# Substitutions in a minibinder against a Bacteroidota lipocalin-like protein

The surface that the binder covered was built mostly from β-strands, together with nearby loops and helical segments, and it mixed aromatic and aliphatic side chains with charged ones. It belonged to a lipocalin-like domain-containing protein from Bacteroidota. Every structure and outcome here came from computation, and none was checked by experiment.

The target had this sequence: MKLLKLIILSAVTLASCSGQPEAKKTSEQSINGTWKLVSAKVITKGDTLNTFPVENQEMIKEFNDTHFSFFKHDVNKGKGKGAIFDAGSGTYTLNGDKYEEHLQYCSFRDWENLKFSFTLKISNDTLVQRGIEKIDSLNVNHEIVETYVKLH

The binder, 93 residues long, started as: PVEFEARISPPDAETDPGARILRGTVAELDAFIDRVVDATAAAGGARLNLYIRRPGEPTFRPGAVLVVDMRDITRDQLKRALRLALTAMLRPG

Here is the predicted structure of the unmutated complex.
Amino acid sequence: MKLLKLIILSAVTLASCSGQPEAKKTSEQSINGTWKLVSAKVITKGDTLNTFPVENQEMIKEFNDTHFSFFKHDVNKGKGKGAIFDAGSGTYTLNGDKYEEHLQYCSFRDWENLKFSFTLKISNDTLVQRGIEKIDSLNVNHEIVETYVKLH
Amino acid sequence: PVEFEARISPPDAETDPGARILRGTVAELDAFIDRVVDATAAAGGARLNLYIRRPGEPTFRPGAVLVVDMRDITRDQLKRALRLALTAMLRPG
Repeated sequence: MKLLKLIILSAVTLASCSGQPEAKKTSEQSINGTWKLVSAKVITKGDTLNTFPVENQEMIKEFNDTHFSFFKHDVNKGKGKGAIFDAGSGTYTLNGDKYEEHLQYCSFRDWENLKFSFTLKISNDTLVQRGIEKIDSLNVNHEIVETYVKLH
Repeated sequence: PVEFEARISPPDAETDPGARILRGTVAELDAFIDRVVDATAAAGGARLNLYIRRPGEPTFRPGAVLVVDMRDITRDQLKRALRLALTAMLRPG
């Protein structure tokens, strides 16, 4: 019997780390551009929760040479009980598949100036970001897996 | 501190003006989870609407929904599911 039958979650799916991206060119594909979130999950001790898709929500992540940004919103213009708008931005580095970001700007202000390290893998127009978020002061300790497809 | 709210209603209810409301903080997360599990188990199941309020925010915002039938899940499984859902709600975006 499945542990979780139905979860609708507007919770967050983004992690961050920082550094100087100008030293990074080891990926066979550039990560620059706009990517749309298609799935996300949070994993703790073998238990998995799918956190995206969520009905009436969309999220994009954008990269230039130095910075990442993300934007998540409801598609109902903030009307009704499902209203959300979350955003964040900062610097990143990518060395091989080692992705590090510094989350400098965030709608969740207690996440500002946190740094995160993930594995980031690109195959064709699919980007997978995976790794541990551990923030003792916020009682956060879990693995995330986020899958994006490139927008053209 | 970050606060959670659980609204506990019958499994087939989307809204319930008589819903039982439990609140707790992230600092007392395990105690909050135990109270929600106890209430859910006493009812044999529930629809759990989970909300979060961050410091400085005026209102609770929606975070997750769990529909639970205690014939399908153990108390320990429900505790793990609640912990995973509530901690996922702490993430931005």

Each mutant was made from, and compared with, the best design up to that point, which we will call the parent.

1. Gly18Asp + Ala85Val was predicted to improve binding. In the binder's second helix, Ala85 had only grazed target Leu9 and Leu49, whereas the larger, branched valine settled against Leu49. Loop position 18 made no lasting contact with the target as either residue. The binder also moved, bringing its Val26 against target Leu138. Better hydrophobic packing at position 85 was a plausible cause, but neither substitution was tested alone. Both were carried forward.

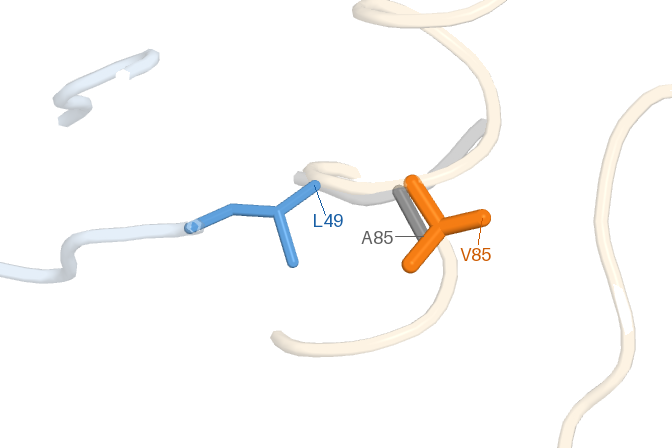
Binder Ala85Val beside target Leu49, with the old side chain in gray, the new one in orange and the target in blue. In every panel, a dashed line is a polar contact in that particular model; the text goes by what most predictions agree on, which may be fewer bonds.

2. Gly93Arg, at the binder's C-terminus, improved predicted binding and gave us the next parent. Glycine had offered a backbone hydrogen bond to target Lys72. Arginine instead lay against target Met59 and Phe70 and formed a salt bridge with Glu101. A long aliphatic stem ending in a positive charge seemed to suit this mix of nonpolar and acidic residues, apparently enough to outweigh the like charge of target Lys61 nearby.

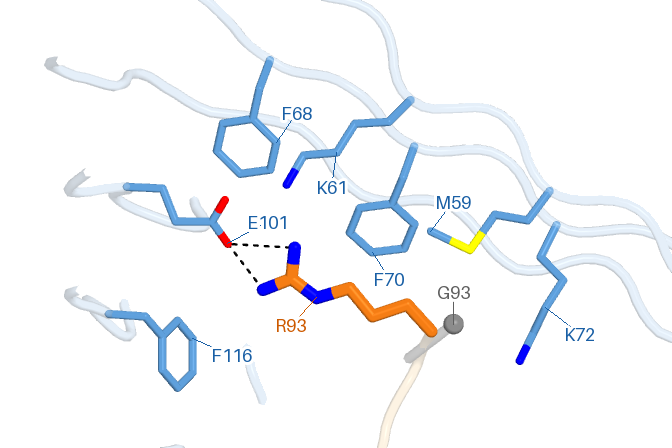
Binder Gly93Arg among target Met59, Lys61, Phe70, Lys72 and Glu101.

3. Leu84Tyr was predicted to impair binding severely, and the parent stayed. From the second helix, leucine had covered a strand patch made of target Val42, Asp47, Thr48 and Leu49. Tyrosine exchanged that patch for target Thr44, the binder was displaced, and its Val26 lost a backbone hydrogen bond to target Asn139. The rigid ring probably could not fit where an aliphatic chain had.

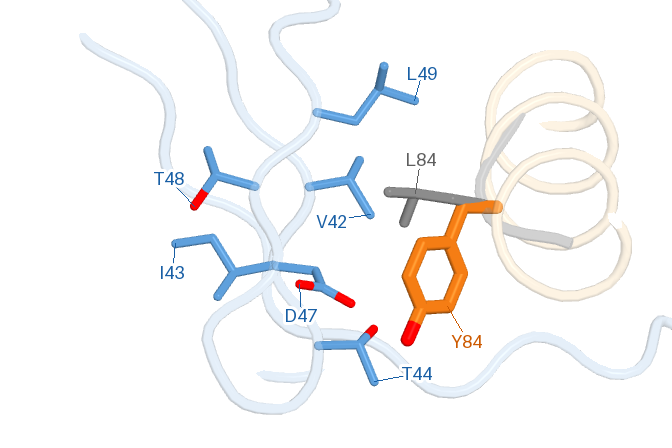
Binder Leu84Tyr with target Val42, Thr44, Asp47, Thr48 and Leu49.

4. With Arg91Tyr, predicted binding was greatly impaired. In the binder's C-terminal loop, arginine had rested on target Trp111, His142 and Ile144 while forming salt bridges with Glu133 and Glu146. Tyrosine still reached Ile144 and hydrogen-bonded to Glu146, but a neutral ring could not pair with those charges, which likely explained much of the cost. As the binder repositioned, its Arg83 and Thr87 found target Leu138 and Val140, while its Leu84 left target Asp47 and its Leu90 left Leu138. Arginine was retained.

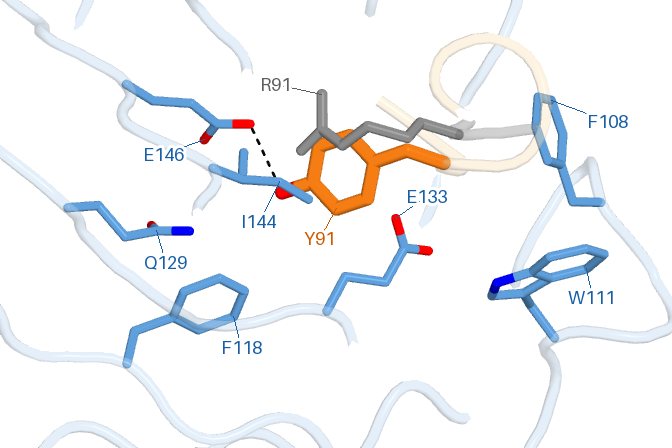
Binder Arg91Tyr with target Trp111, Glu133, Ile144 and Glu146.

5. Leu90Lys impaired binding in the prediction and was dropped. At the end of the second helix, leucine had nestled against target Leu138 and Val140. Lysine kept the Val140 contact and a backbone hydrogen bond to target Trp111, but met Leu138 through a hydrogen bond to its backbone. Binder Val26 came away from target Leu138 and Asn139, and binder Leu84 from target Val42, though binder Pro62 gained target Gly82. A charged tip seemed a poor replacement for hydrophobic contact here.

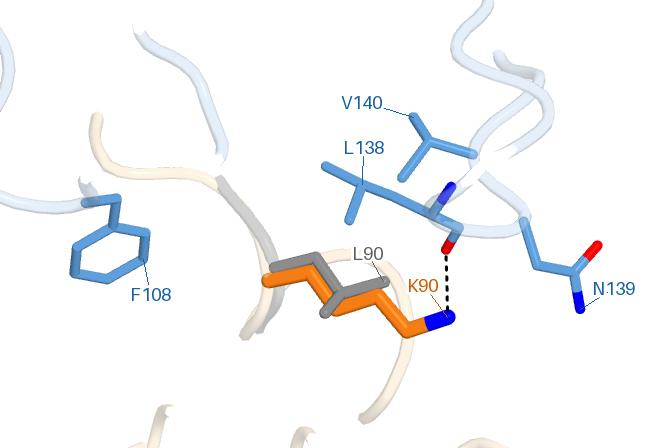
Binder Leu90Lys near target Phe108, Leu138, Asn139 and Val140.

6. Ile52Gln was predicted to improve binding, and this mutant became the parent. Isoleucine, in the binder's third strand, had made no consistent contact, and glutamine only brushed target Phe108. The clearer changes lay elsewhere: binder Val2 and Leu90 closed onto Phe108, and binder Arg54 formed a salt bridge with target Asp86. Glutamine's own contact hardly explained the gain, so the effect may have been indirect.

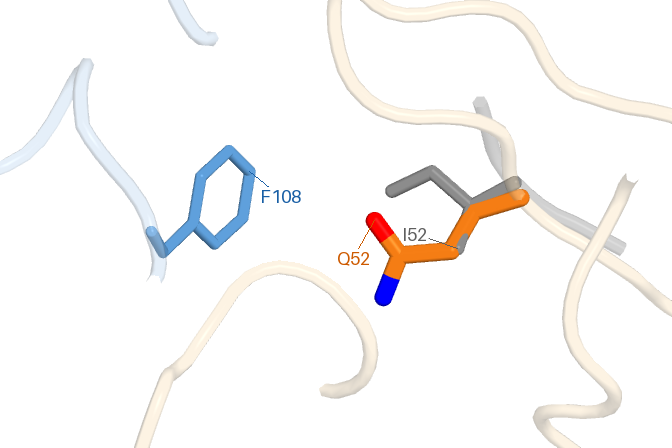
Binder Ile52Gln beside target Phe108.

7. Leu84Met left predicted binding about the same, so leucine remained. Methionine preserved the contacts with target Val42, Asp47 and Leu49 and extended to Thr44 and Thr48, suggesting that a flexible nonpolar chain could adapt to this patch. The binder resettled, its Val2 and Leu90 leaving target Phe108 as its Arg61 arrived there, and its Arg54 switched from target Asp86 to Asp110. The contacts that had accompanied Gln52 therefore appeared to be exchangeable.

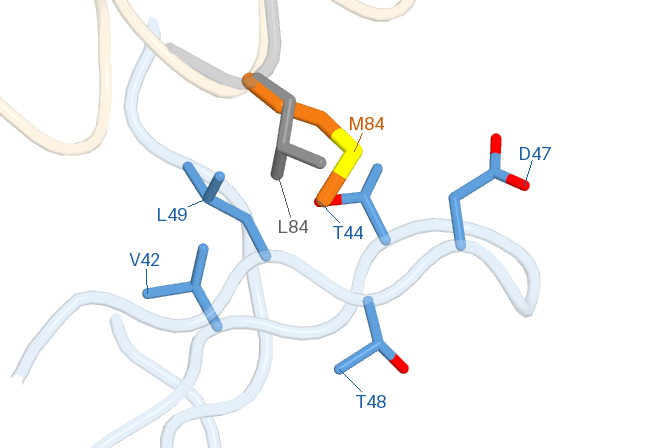
Binder Leu84Met with target Val42, Thr44, Asp47, Thr48 and Leu49.

8. Arg80Met + Leu84Arg, both in the second helix, was predicted to impair binding and was not kept. Arg80 had formed a salt bridge with target Asp47, while methionine found no regular partner. The new Arg84 took over that bridge and touched target Thr44, but gave up leucine's contacts with Val42 and Leu49. The binder also moved, rearranging around target Phe108 much as in the previous mutant. Lost hydrophobic packing was a reasonable suspect, although the effects of the two substitutions could not be separated.

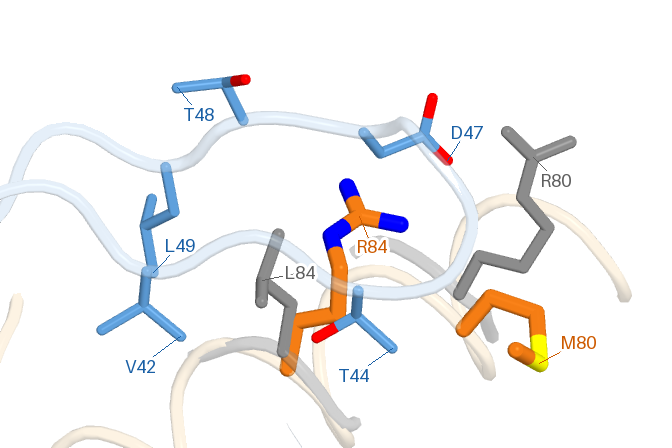
Binder Arg80Met + Leu84Arg with target Val42, Thr44, Asp47 and Leu49.

9. Leu29Phe made little difference to predicted binding, and the parent stood. In the binder's first helix, leucine and phenylalanine both leaned on target Asn139, so the larger ring brought no new partner. Once more, binder Arg61 replaced Val2 and Leu90 at target Phe108, and binder Arg54 traded target Asp86 for Asp110, without evident cost.

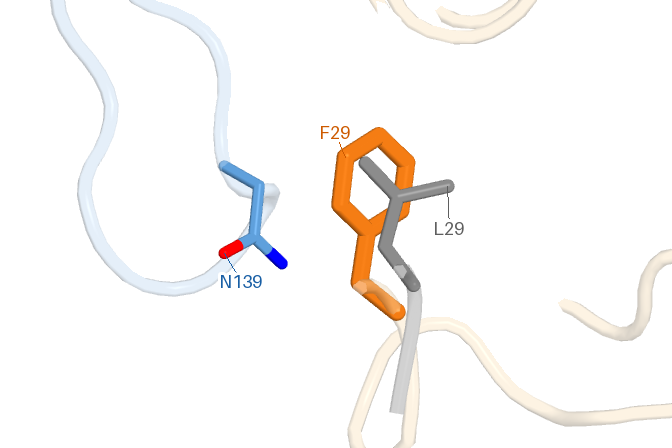
Binder Leu29Phe beside target Asn139.

10. For Val26Phe, the prediction was impaired binding, so valine stayed. From a binder loop, valine had touched target Leu138 and made a backbone hydrogen bond to Asn139. Phenylalanine lay against both residues but lost the hydrogen bond, and binder Leu29 parted from Asn139 too. The bulky ring may have held the loop's backbone away from the target, though contacts also changed elsewhere, including a new one between binder Thr87 and target Val140.

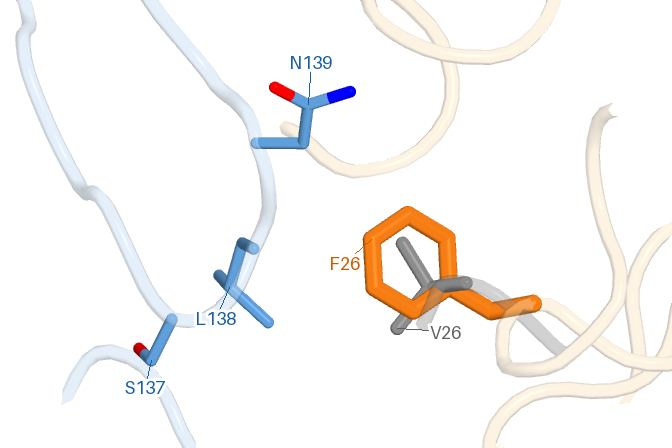
Binder Val26Phe near target Ser137, Leu138 and Asn139.

11. Predicted binding was essentially unchanged by Leu66Met, which was not carried forward. Neither side chain, in the binder's fourth strand, engaged the target in a sustained way. An exchange of similar hydrophobic residues outside the interface presumably gave the target little to respond to.

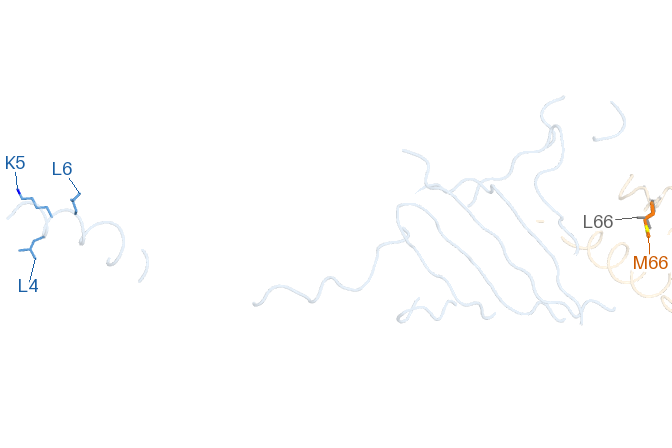
Binder Leu66Met with target Leu4, Lys5 and Leu6.

12. Pro62Trp + Pro92Trp was predicted to impair binding drastically and was discarded. Pro62, in the fourth strand, had only skimmed target Lys81, but Pro92, in the C-terminal loop, had sat among target Phe70, Asp86, Cys106, Phe108 and Trp111. The mutant could not be placed reliably on the target, so there were no new contacts to interpret. Tryptophan may have been too large for the Pro92 site, but a contribution from position 62 could not be excluded.

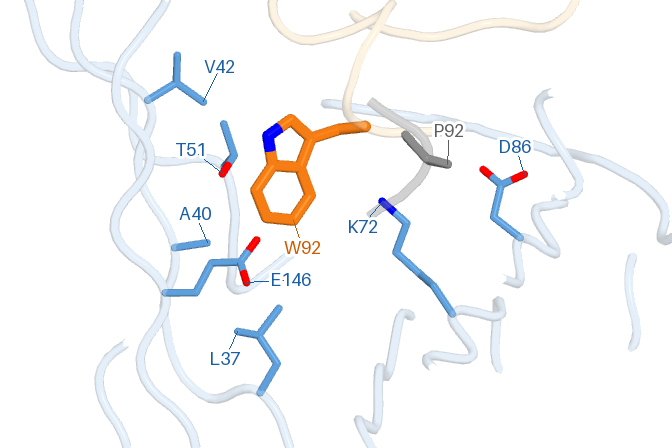
Binder Pro92Trp, superimposed on the parent's pose, with target Leu37, Val42, Lys72, Asp86 and Glu146.

13. Pro92Asp also sharply impaired predicted binding, and proline was kept. In place of proline's seat among target Phe70, Phe108 and Trp111, there was again no trustworthy arrangement of the complex. Proline stiffens a backbone and presents a compact ring that sits well against aromatic faces. Aspartate would have removed both features and brought a negative charge near target Asp86, any of which could have contributed.

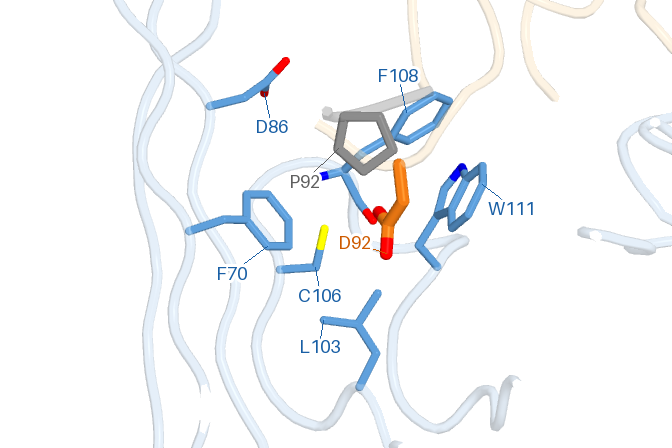
Binder Pro92Asp, superimposed on the parent's pose, among target Phe70, Asp86, Cys106, Phe108 and Trp111.

14. Together, Arg54Val + Arg80Glu were predicted to impair binding, and neither was adopted. At loop position 54, valine stayed against target Phe108 but lost arginine's salt bridge to Asp86. In the second helix, glutamate lost the bridge to target Asp47 and made no stable contact. Binder Gln52 and Arg61 replaced Val2 and Leu90 on Phe108, and binder Ala88 reached target Val42. Removing positive charge opposite acidic residues was the likely problem, though each substitution's share remained unknown.

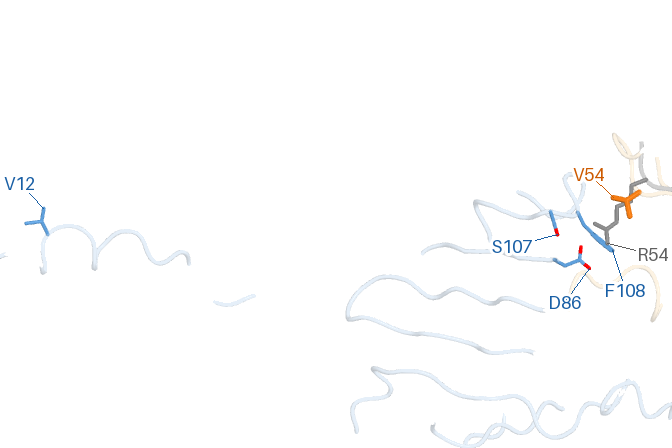
Binder Arg54Val with target Val12, Asp86, Ser107 and Phe108.

15. Leu90Tyr was predicted to impair binding heavily, leaving the parent in place. Leucine had fitted between target Phe108, Leu138 and Val140, with a backbone hydrogen bond to Trp111. Tyrosine kept Phe108 and Leu138, lay against Trp111 and hydrogen-bonded to target Asp110, but lost Val140 and the backbone bond. The binder shifted, separating its Arg91 from target Ile144 and its Pro92 from target Asp86. The larger ring seemed to make its new contacts at the expense of the neighboring C-terminal loop.

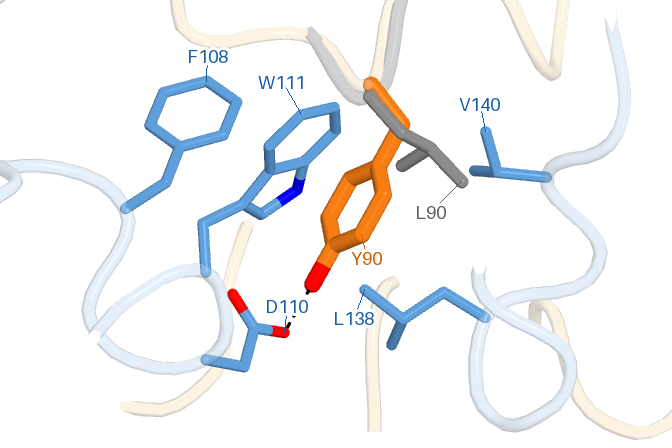
Binder Leu90Tyr among target Phe108, Asp110, Trp111, Leu138 and Val140.

The best design overall was the sixth mutant, carrying Gly18Asp + Ile52Gln + Ala85Val + Gly93Arg. It was predicted to bind far better than the starting design, and its interface was modelled with confidence.

Its sequence was: PVEFEARISPPDAETDPDARILRGTVAELDAFIDRVVDATAAAGGARLNLYQRRPGEPTFRPGAVLVVDMRDITRDQLKRALRLVLTAMLRPR

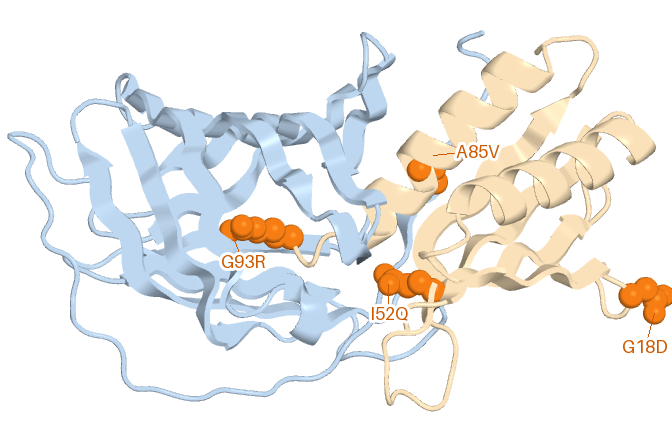
The whole final complex, with the target in pale blue, the binder in pale orange and the side chains that differed from the start as orange spheres.

So what did this target want from a binder? The predictions favored an interface carried by binder residues 90 to 93. That meant an aliphatic leucine at 90 against target Leu138 and Val140, arginine at 91 for target Glu133 and Glu146, a compact proline at 92 among the target's aromatic rings, and arginine at 93 reaching target Glu101.

Along the second helix, they favored leucine or methionine at binder position 84, over target Val42 and Leu49. Elsewhere on the binder, they preferred the smaller valine at 26 and glutamine at 52, while 29 and 66 tolerated the hydrophobic exchanges tried. Valine at 85, and arginines at 54 and 80 facing target aspartates, had support only from paired substitutions.

The changes to avoid, according to the predictions, were aromatic rings at binder positions 26, 84, 90 and 91, charges at the hydrophobic sites held by 90, 92 and probably 84, and the loss of arginines that paired with the target's acidic residues.